# Fitting a minibinder to a Lutimonas lipocalin

The target is a lipocalin family protein from Lutimonas. Its binding site lies mostly across beta strands, where hydrophobic side chains sit among many glutamates.

Target sequence: MKKIKYMLIMFVALTTAVSCTDDGTDDVNPIIGTWVLSESAEGIEISLEATFHENNKGTMVATVSFAGESASENSSFSWSTEGDQLTMTMEGETEVSTYLIVGNKLTITDDEGEITVLTRA

Starting minibinder, 63 residues: KITLSRYGKSPFGQPILRIIIRIVKKVVKKLNDDSGDDDDDEIEELLEELLSIAADVLKSLFS

The two are predicted to dock like this:
């Protein structure tokens, strides 16, 4: 229940925006590029950077920082899109999500309604 | 023994959770090396505390 009202409101707003962007640049996927998100609490910072490449490959960089120390890990993934569906495979696991791009924001919604918002780097 | 999967599924799923757990372990190792302290119980307590905080941060990321 708690995610349904957001889904309905977002669908109305996003379908309007998509209608306004019908420009016919039919060979460039707008998900291509670098998207970031980060958050911190109690002295921990976690950042994720996802780069979608034109060859349906991608690179994820995750970084954790705490108390003056930090560490990062790079991972590769593959991806494809069909309509509003994003398919991603990382470490042998495949997830299918609903995605939407509006301006500099990539919103990914999983099959349980959980939302992740990334910002174009 | 905190599992980040209890904060729901992300668009990257379990691989992101595994990656974050691995990175937190590296940060704990760096902090332990800097202190010169070999107490395994203190290392485990720090790891559990950081994983608990990281779980809260990830919940904010994937809300």
């Amino acid at each position: 229940m708690k995610k349904i009202k957001y889904m309905l409101i977002m669908f109305v707003a996003l379908t309007t925006a998509v209608s306004c962007t019908d420009d016919g640049t039919d060979d460039v996927n707008p998900i291509i590029g670098t998207w970031v998100l980060s958050e911190s609490a109690e002295g921990i910072e976690i950042s994720l950077e996802a780069t979608f490449h034109e060859n349906n490959k991608g690179t994820m960089v995750a970084t954790v920082s705490f108390a003056g120390e930090s560490a990062s890990e790079n991972s590769s993934f593959s991806w494809s899109t069909e309509g509003d569906q994003l398919t991603m495979t990382m470490e042998g696991e495949t997830e299918v999500s609903t995605y939407l791009i509006v301006g500099n924001k990539l919103t990914i919604t999983d099959d349980e309604g959980e939302i992740t918002v990334l910002t174009r780097a | 023994k905190i599992t980040l999967s209890r904060y729901g599924k992300s668009p990257f799923g379990q691989p992101i959770l595994r990656i974050i757990i691995r990175i937190v372990k590296k940060v704990v190792k760096k902090l332990n090396d800097d202190s010169g302290d070999d107490d395994d119980d203190e290392i485990e307590e720090l790891l559990e505390e950081l994983l608990s905080i990281a779980a809260d941060v990830l919940k904010s990321l994937f809300s």

All structures and binding outcomes here are computed, not measured. Each step makes one or more swaps in the parent sequence, the best design so far.

## The helices against the strands

Q: Is R18I/L61H likely to make the binder stickier toward the target?

A: No, likely far less sticky. In the parent, R18 on helix 2 forms salt bridges with target E91 and E93, while L61 on helix 3 rests against target L37, S38 and E39. The variant cannot be placed reliably. Lost charge pairing or a polar histidine in leucine's place could be responsible.

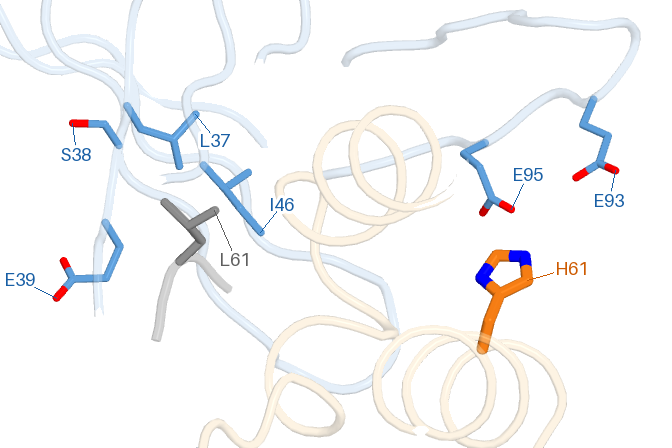
L61H overlaid on the parent's pose, with the old side chain gray, the new one orange and target residues, including L37, S38 and E39, blue. Only one of the repeated predictions is pictured each time, with dashes for its possible hydrogen bonds; the description keeps to bonds found in a majority of the models.

Q: Does V24A/A54E compromise binding relative to the parent sequence?

A: Yes, it is predicted to compromise it severely. Binder V24 touches target V64, and binder A54 just grazes target I44 and I46. No dependable pose emerges for the variant, but shrinking a hydrophobic contact and putting a charge beside isoleucines are both plausible costs.

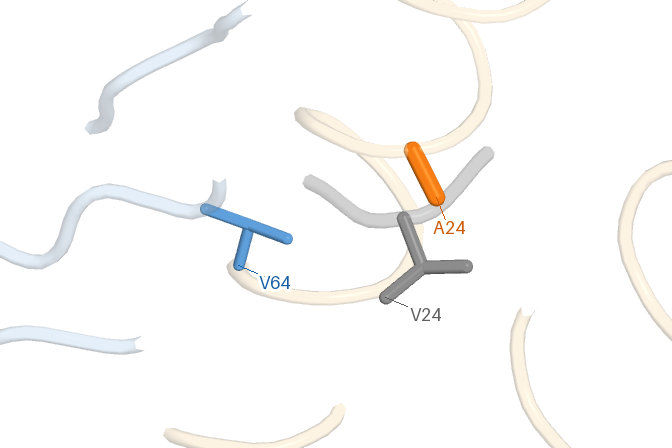
V24A overlaid on the parent's pose, beside target V64.

Q: Briefly: V27A/F62A and binding?

A: A large predicted loss. In the parent, V27 meets target V64 and S70, and F62, near the binder's end, leans on target T116. The variant's placement is uncertain. Both alanines remove hydrophobic bulk, so either could matter.

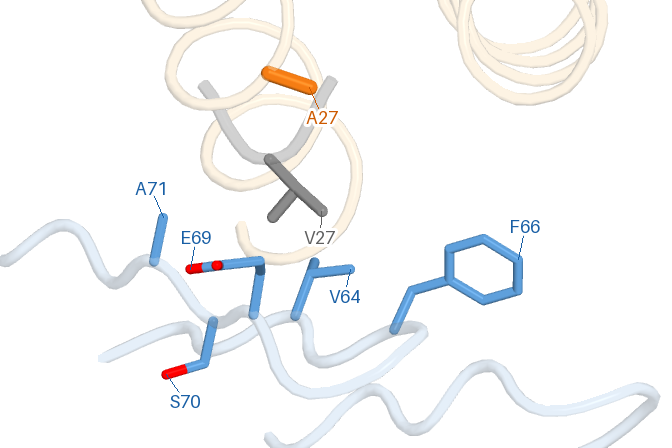
V27A overlaid on the parent's pose, near target V64, S70 and A71.

Q: Could I23A weaken the interaction with the target?

A: Unlikely; it should strengthen it, and the swap is kept. On helix 2, I23 spans target A62, V64, A71, S72 and E73, whereas alanine reaches only V64 and E73. Elsewhere, binder K9 gains a salt bridge to target E112, and binder I19 and I20 reach target S75 and L48, respectively. The smaller side chain may let the helix settle more comfortably.

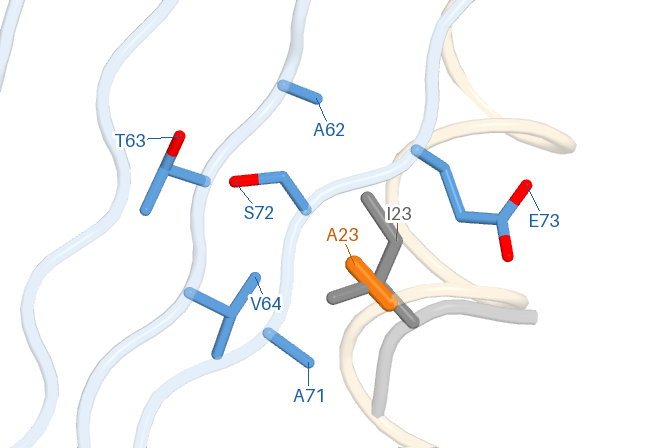
I23A facing target A62, V64, A71, S72 and E73.

Q: Is V24M/I53H likely to make the binder stickier?

A: No, likely about unchanged, so the parent stays. Methionine preserves valine's contact with target V64. On helix 3, histidine trades isoleucine's packing against target E42 and I44 for a hydrogen bond to E42, perhaps an even exchange.

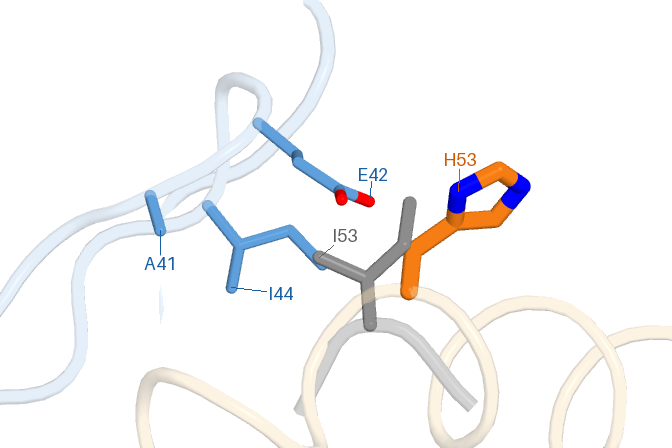
I53H beside target A41, E42 and I44.

Q: Does P15I/V27T compromise binding relative to the parent sequence?

A: Yes, modelled binding falls sharply. Isoleucine keeps proline's contacts with target M90, E91 and E93. Further along helix 2, valine's packing against target V64, S70 and A71 gives way to a threonine that hydrogen-bonds to the V64 backbone and touches E69. Binder K9 also loses its salt bridge. Position 27 may need nonpolar packing, though the proline swap could contribute.

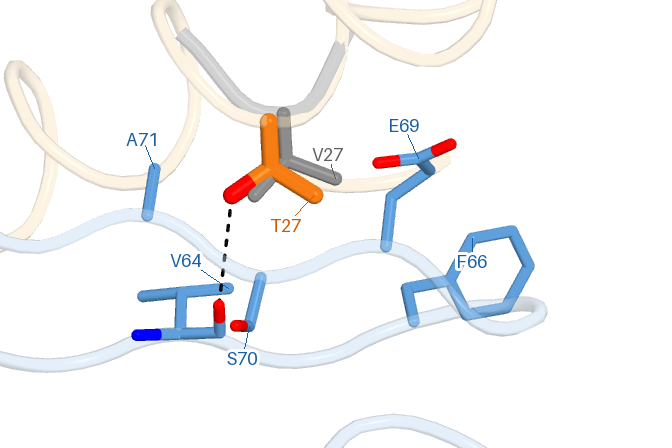
V27T among target V64, E69, S70 and A71.

## The helix ends and the central patch

Q: Briefly: L31I/S60R and binding?

A: A predicted improvement, and both swaps carry forward. Binder position 31 still touches target F66 and E69, and position 60 still touches target E39, so the contacts do not explain the gain. Arginine's positive charge may suit this acidic surface, but neither swap is tested alone.

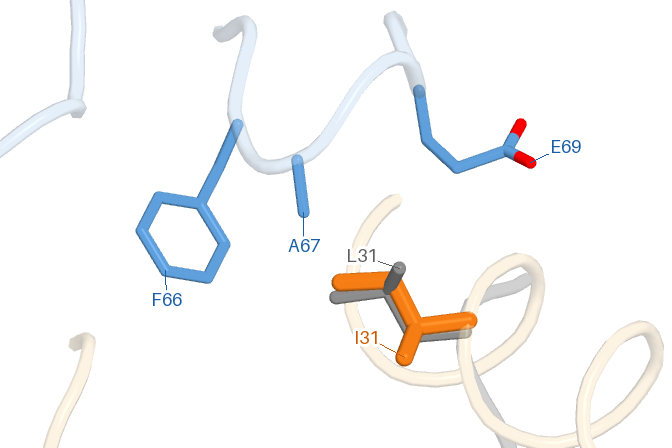
L31I next to target F66, A67 and E69.

Q: Could R60P weaken the interaction with the target?

A: Yes, it likely weakens it greatly. Arginine lies against target E39, while proline finds no lasting partner. Binder K9 loses its salt bridge, and binder F62 parts from target L48. Proline lacks the backbone NH that a helix uses for hydrogen bonding, so it may distort the end of helix 3.

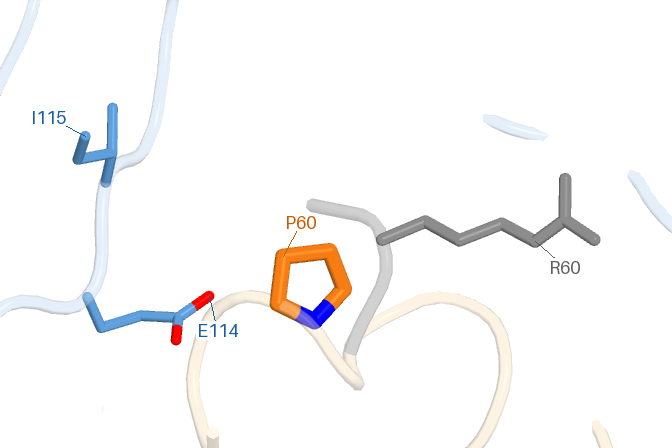
R60P near target E114 and I115, with the parent overlaid on the new pose.

Q: Is L61M likely to make the binder stickier?

A: Yes, likely stickier, and it joins the parent sequence. Methionine keeps leucine's contacts with target L37, S38, E39 and I46 and adds L48. Its longer, flexible chain seems to reach further into this hydrophobic patch. Next door, binder R60 exchanges its contact with target E39 for a hydrogen bond to the backbone of target S40.

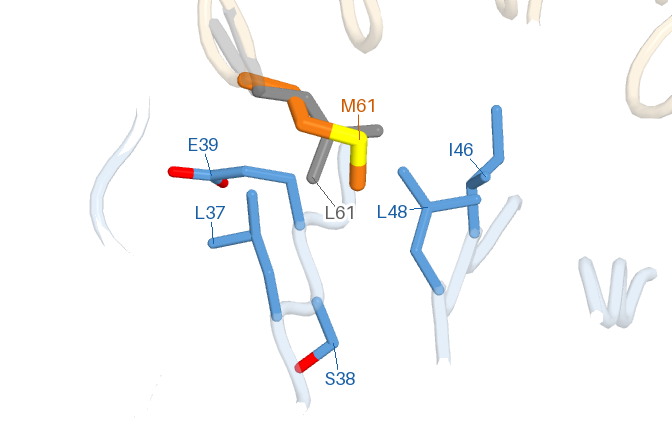
L61M against target L37, S38, E39, I46 and L48.

Q: Does I19M/D56E compromise binding relative to the parent sequence?

A: No, it's a predicted improvement, and both swaps stay. On helix 2, I19 touches target E73 and S75; methionine adds M60, A62 and N74. On helix 3, D56 sits near the like charge of target E42, while its glutamate replacement has no persistent contact. Broader packing, less repulsion or both could account for the gain.

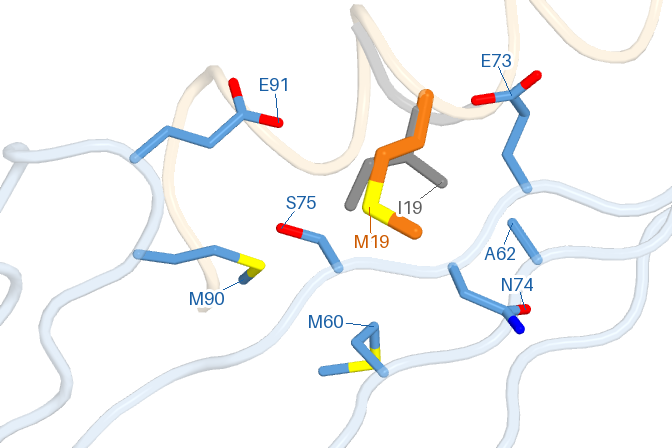
I19M with target M60, A62, E73, N74 and S75.

## The edges of the helices

Q: Briefly: L58Y and binding?

A: It is expected to impair it. On helix 3, L58 only brushes target I46. Tyrosine makes no stable contact, and binder I20 loses touch with target L48. The bulky ring may disturb how the helices sit while offering the target nothing.

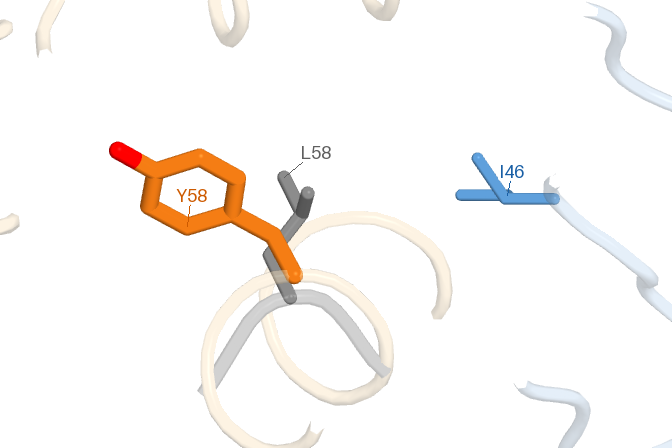
L58Y near target I46.

Q: Could N32M weaken the interaction with the target?

A: Unlikely; it should stay similar. Neither asparagine nor methionine at this helix 2 position engages the target consistently, which probably explains the indifference. The parent keeps N32.

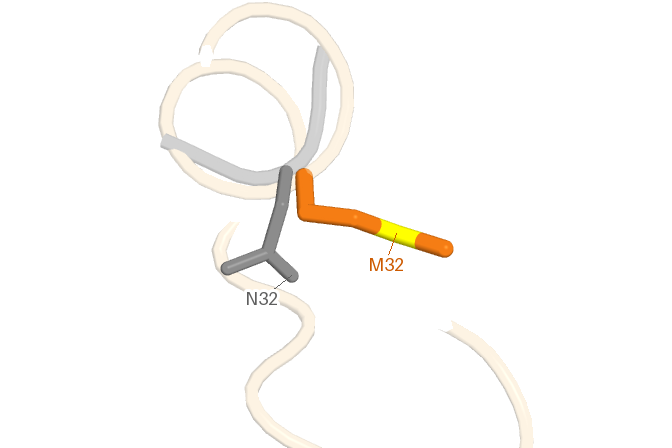
N32M, with no target residue close enough to draw.

## The binder's loops and nearby helix positions

Q: Is F12I likely to make the binder stickier?

A: No, likely less sticky. From the loop before helix 2, F12 nestles among target M60, M88, I108 and L118. Isoleucine instead lies against target M88, T89, M90 and E95, with its backbone hydrogen-bonded to E95. Binder P11 loses target I108, and binder K9 loses its salt bridge. The aromatic ring appears to anchor the loop in a hydrophobic pocket that isoleucine fills poorly.

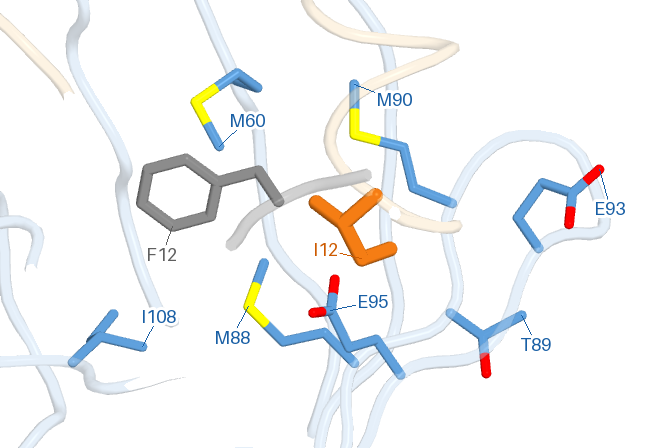
F12I among target M60, M88, M90, E95 and I108.

Q: Does V57I compromise binding relative to the parent sequence?

A: No, it roughly matches it in the prediction, and valine stays. On helix 3, V57 already covers target E39, S40, A41 and I46. Isoleucine adds target I44, so there seems to be room for the extra carbon but little reward.

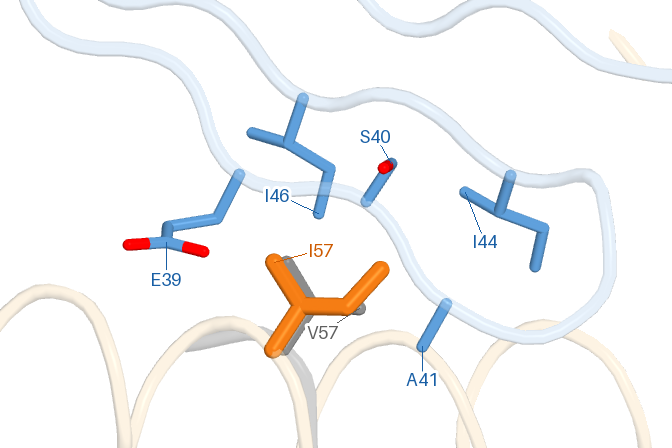
V57I against target E39, S40, A41, I44 and I46.

Q: Briefly: S63N and binding?

A: Essentially no computed effect, so it is not kept. The binder's last residue goes from skimming target E114 and I115 to a backbone-to-backbone hydrogen bond with I115, while binder I20 loses target L48. A bond at a potentially mobile chain end may be worth little.

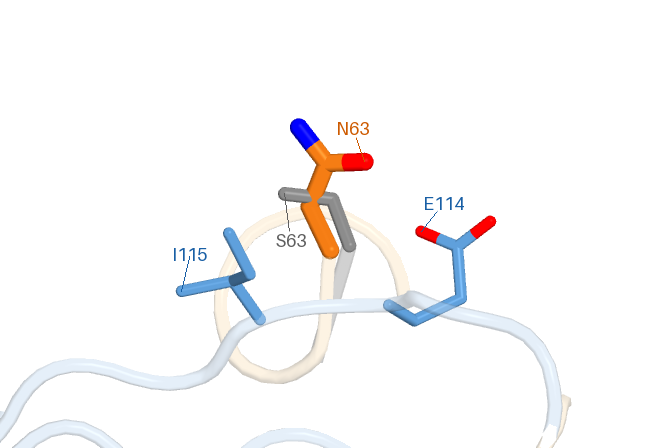
S63N beside target E114 and I115.

Q: Could F12I/K30M weaken the interaction with the target?

A: Yes, it likely weakens it. Isoleucine again leaves target M60, I108 and L118 for T89, M90 and E95. On helix 2, methionine touches target E69 and S70 but lacks lysine's hydrogen bond to the S70 backbone. F12I is unfavorable alone, and K30M does not rescue it.

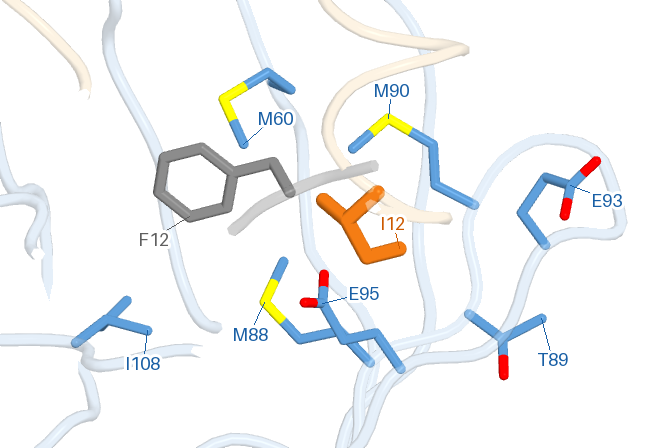
F12I, from F12I/K30M, with target M60, M88, E95 and I108.

Q: Is R18M likely to make the binder stickier?

A: No, likely about unchanged, and arginine stays. Methionine gives up the salt bridges to target E91 and E93 without replacing them. Such bridges may contribute little when water competes for the charges. This casts suspicion on L61H in the first step, although isoleucine at binder position 18 need not behave like methionine.

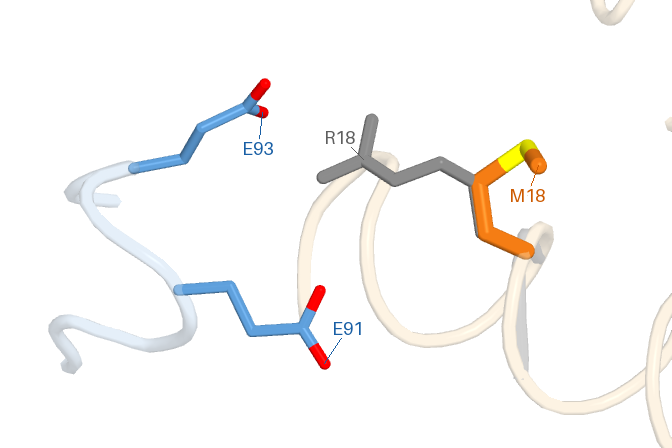
R18M near target E91 and E93.

Q: Does P11Q compromise binding relative to the parent sequence?

A: Yes, it is predicted to. The loop proline rests on target I108 and T116. Glutamine touches target I108 and D110 and hydrogen-bonds to T116 and the backbones of I108 and E114. However, binder K9 loses its salt bridge and binder F12 loses target L118. Proline's rigidity may position the loop in a way the new bonds cannot make up for.

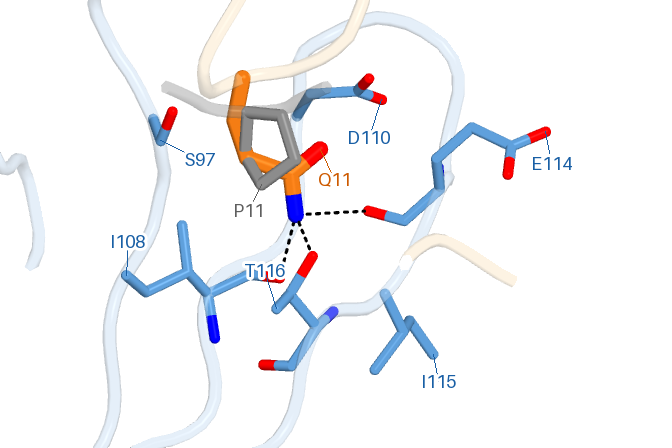
P11Q among target I108, D110, E114 and T116.

Q: Briefly: F12I/D34K and binding?

A: Predicted binding is impaired. At the end of helix 2, lysine replaces a like-charge encounter with target E69 by a salt bridge. But isoleucine once more shifts from the target's M60, I108 and L118 pocket toward E95. The new charge pair apparently cannot offset that, and D34K alone remains untested.

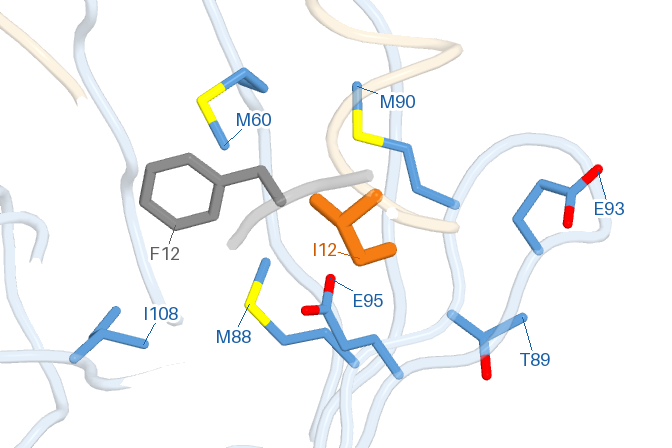
F12I, from F12I/D34K, with target M60, M88, E95 and I108.

## The whole interface

The best design carries I19M/I23A/L31I/D56E/S60R/L61M. It has a confidently modelled interface and is predicted to bind far better than the start.

Final sequence: KITLSRYGKSPFGQPILRMIIRAVKKVVKKINDDSGDDDDDEIEELLEELLSIAAEVLKRMFS

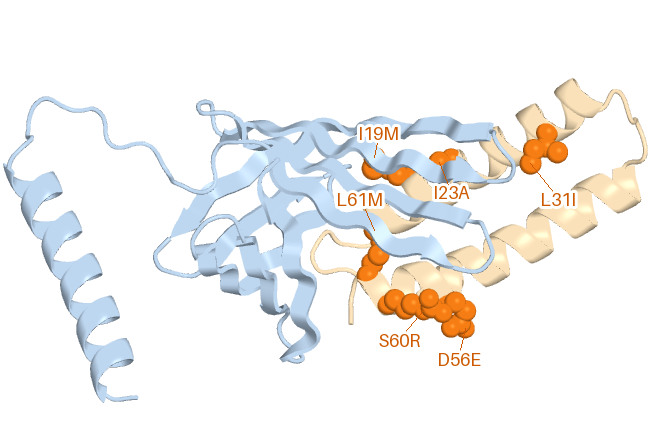
The final complex, with the target pale blue, the binder pale orange and side chains that differ from the start as orange spheres.

The predictions favor hydrophobic side chains sized to the target's strands. In the binder's loop, that means a rigid P11 and an aromatic F12 facing target M60, M88, I108 and L118. Helix 2 does best with a small A23 and nonpolar V27 beside target V64, and helix 3 with a flexible M61 reaching target L48. Binder M19 with E56, and I31 with R60, are favored as pairs, with their separate shares unknown.

The predictions argue against isoleucine at binder position 12, glutamine at 11, tyrosine at 58 and proline at 60. Paired swaps also suggest caution about trimming binder V24, V27 or F62 to alanine, or placing polar groups at 27, 54 or 61. Although the site is acidic, an added hydrogen bond or salt bridge is no guarantee of better predicted binding, and the favored designs keep their hydrophobic anchors seated.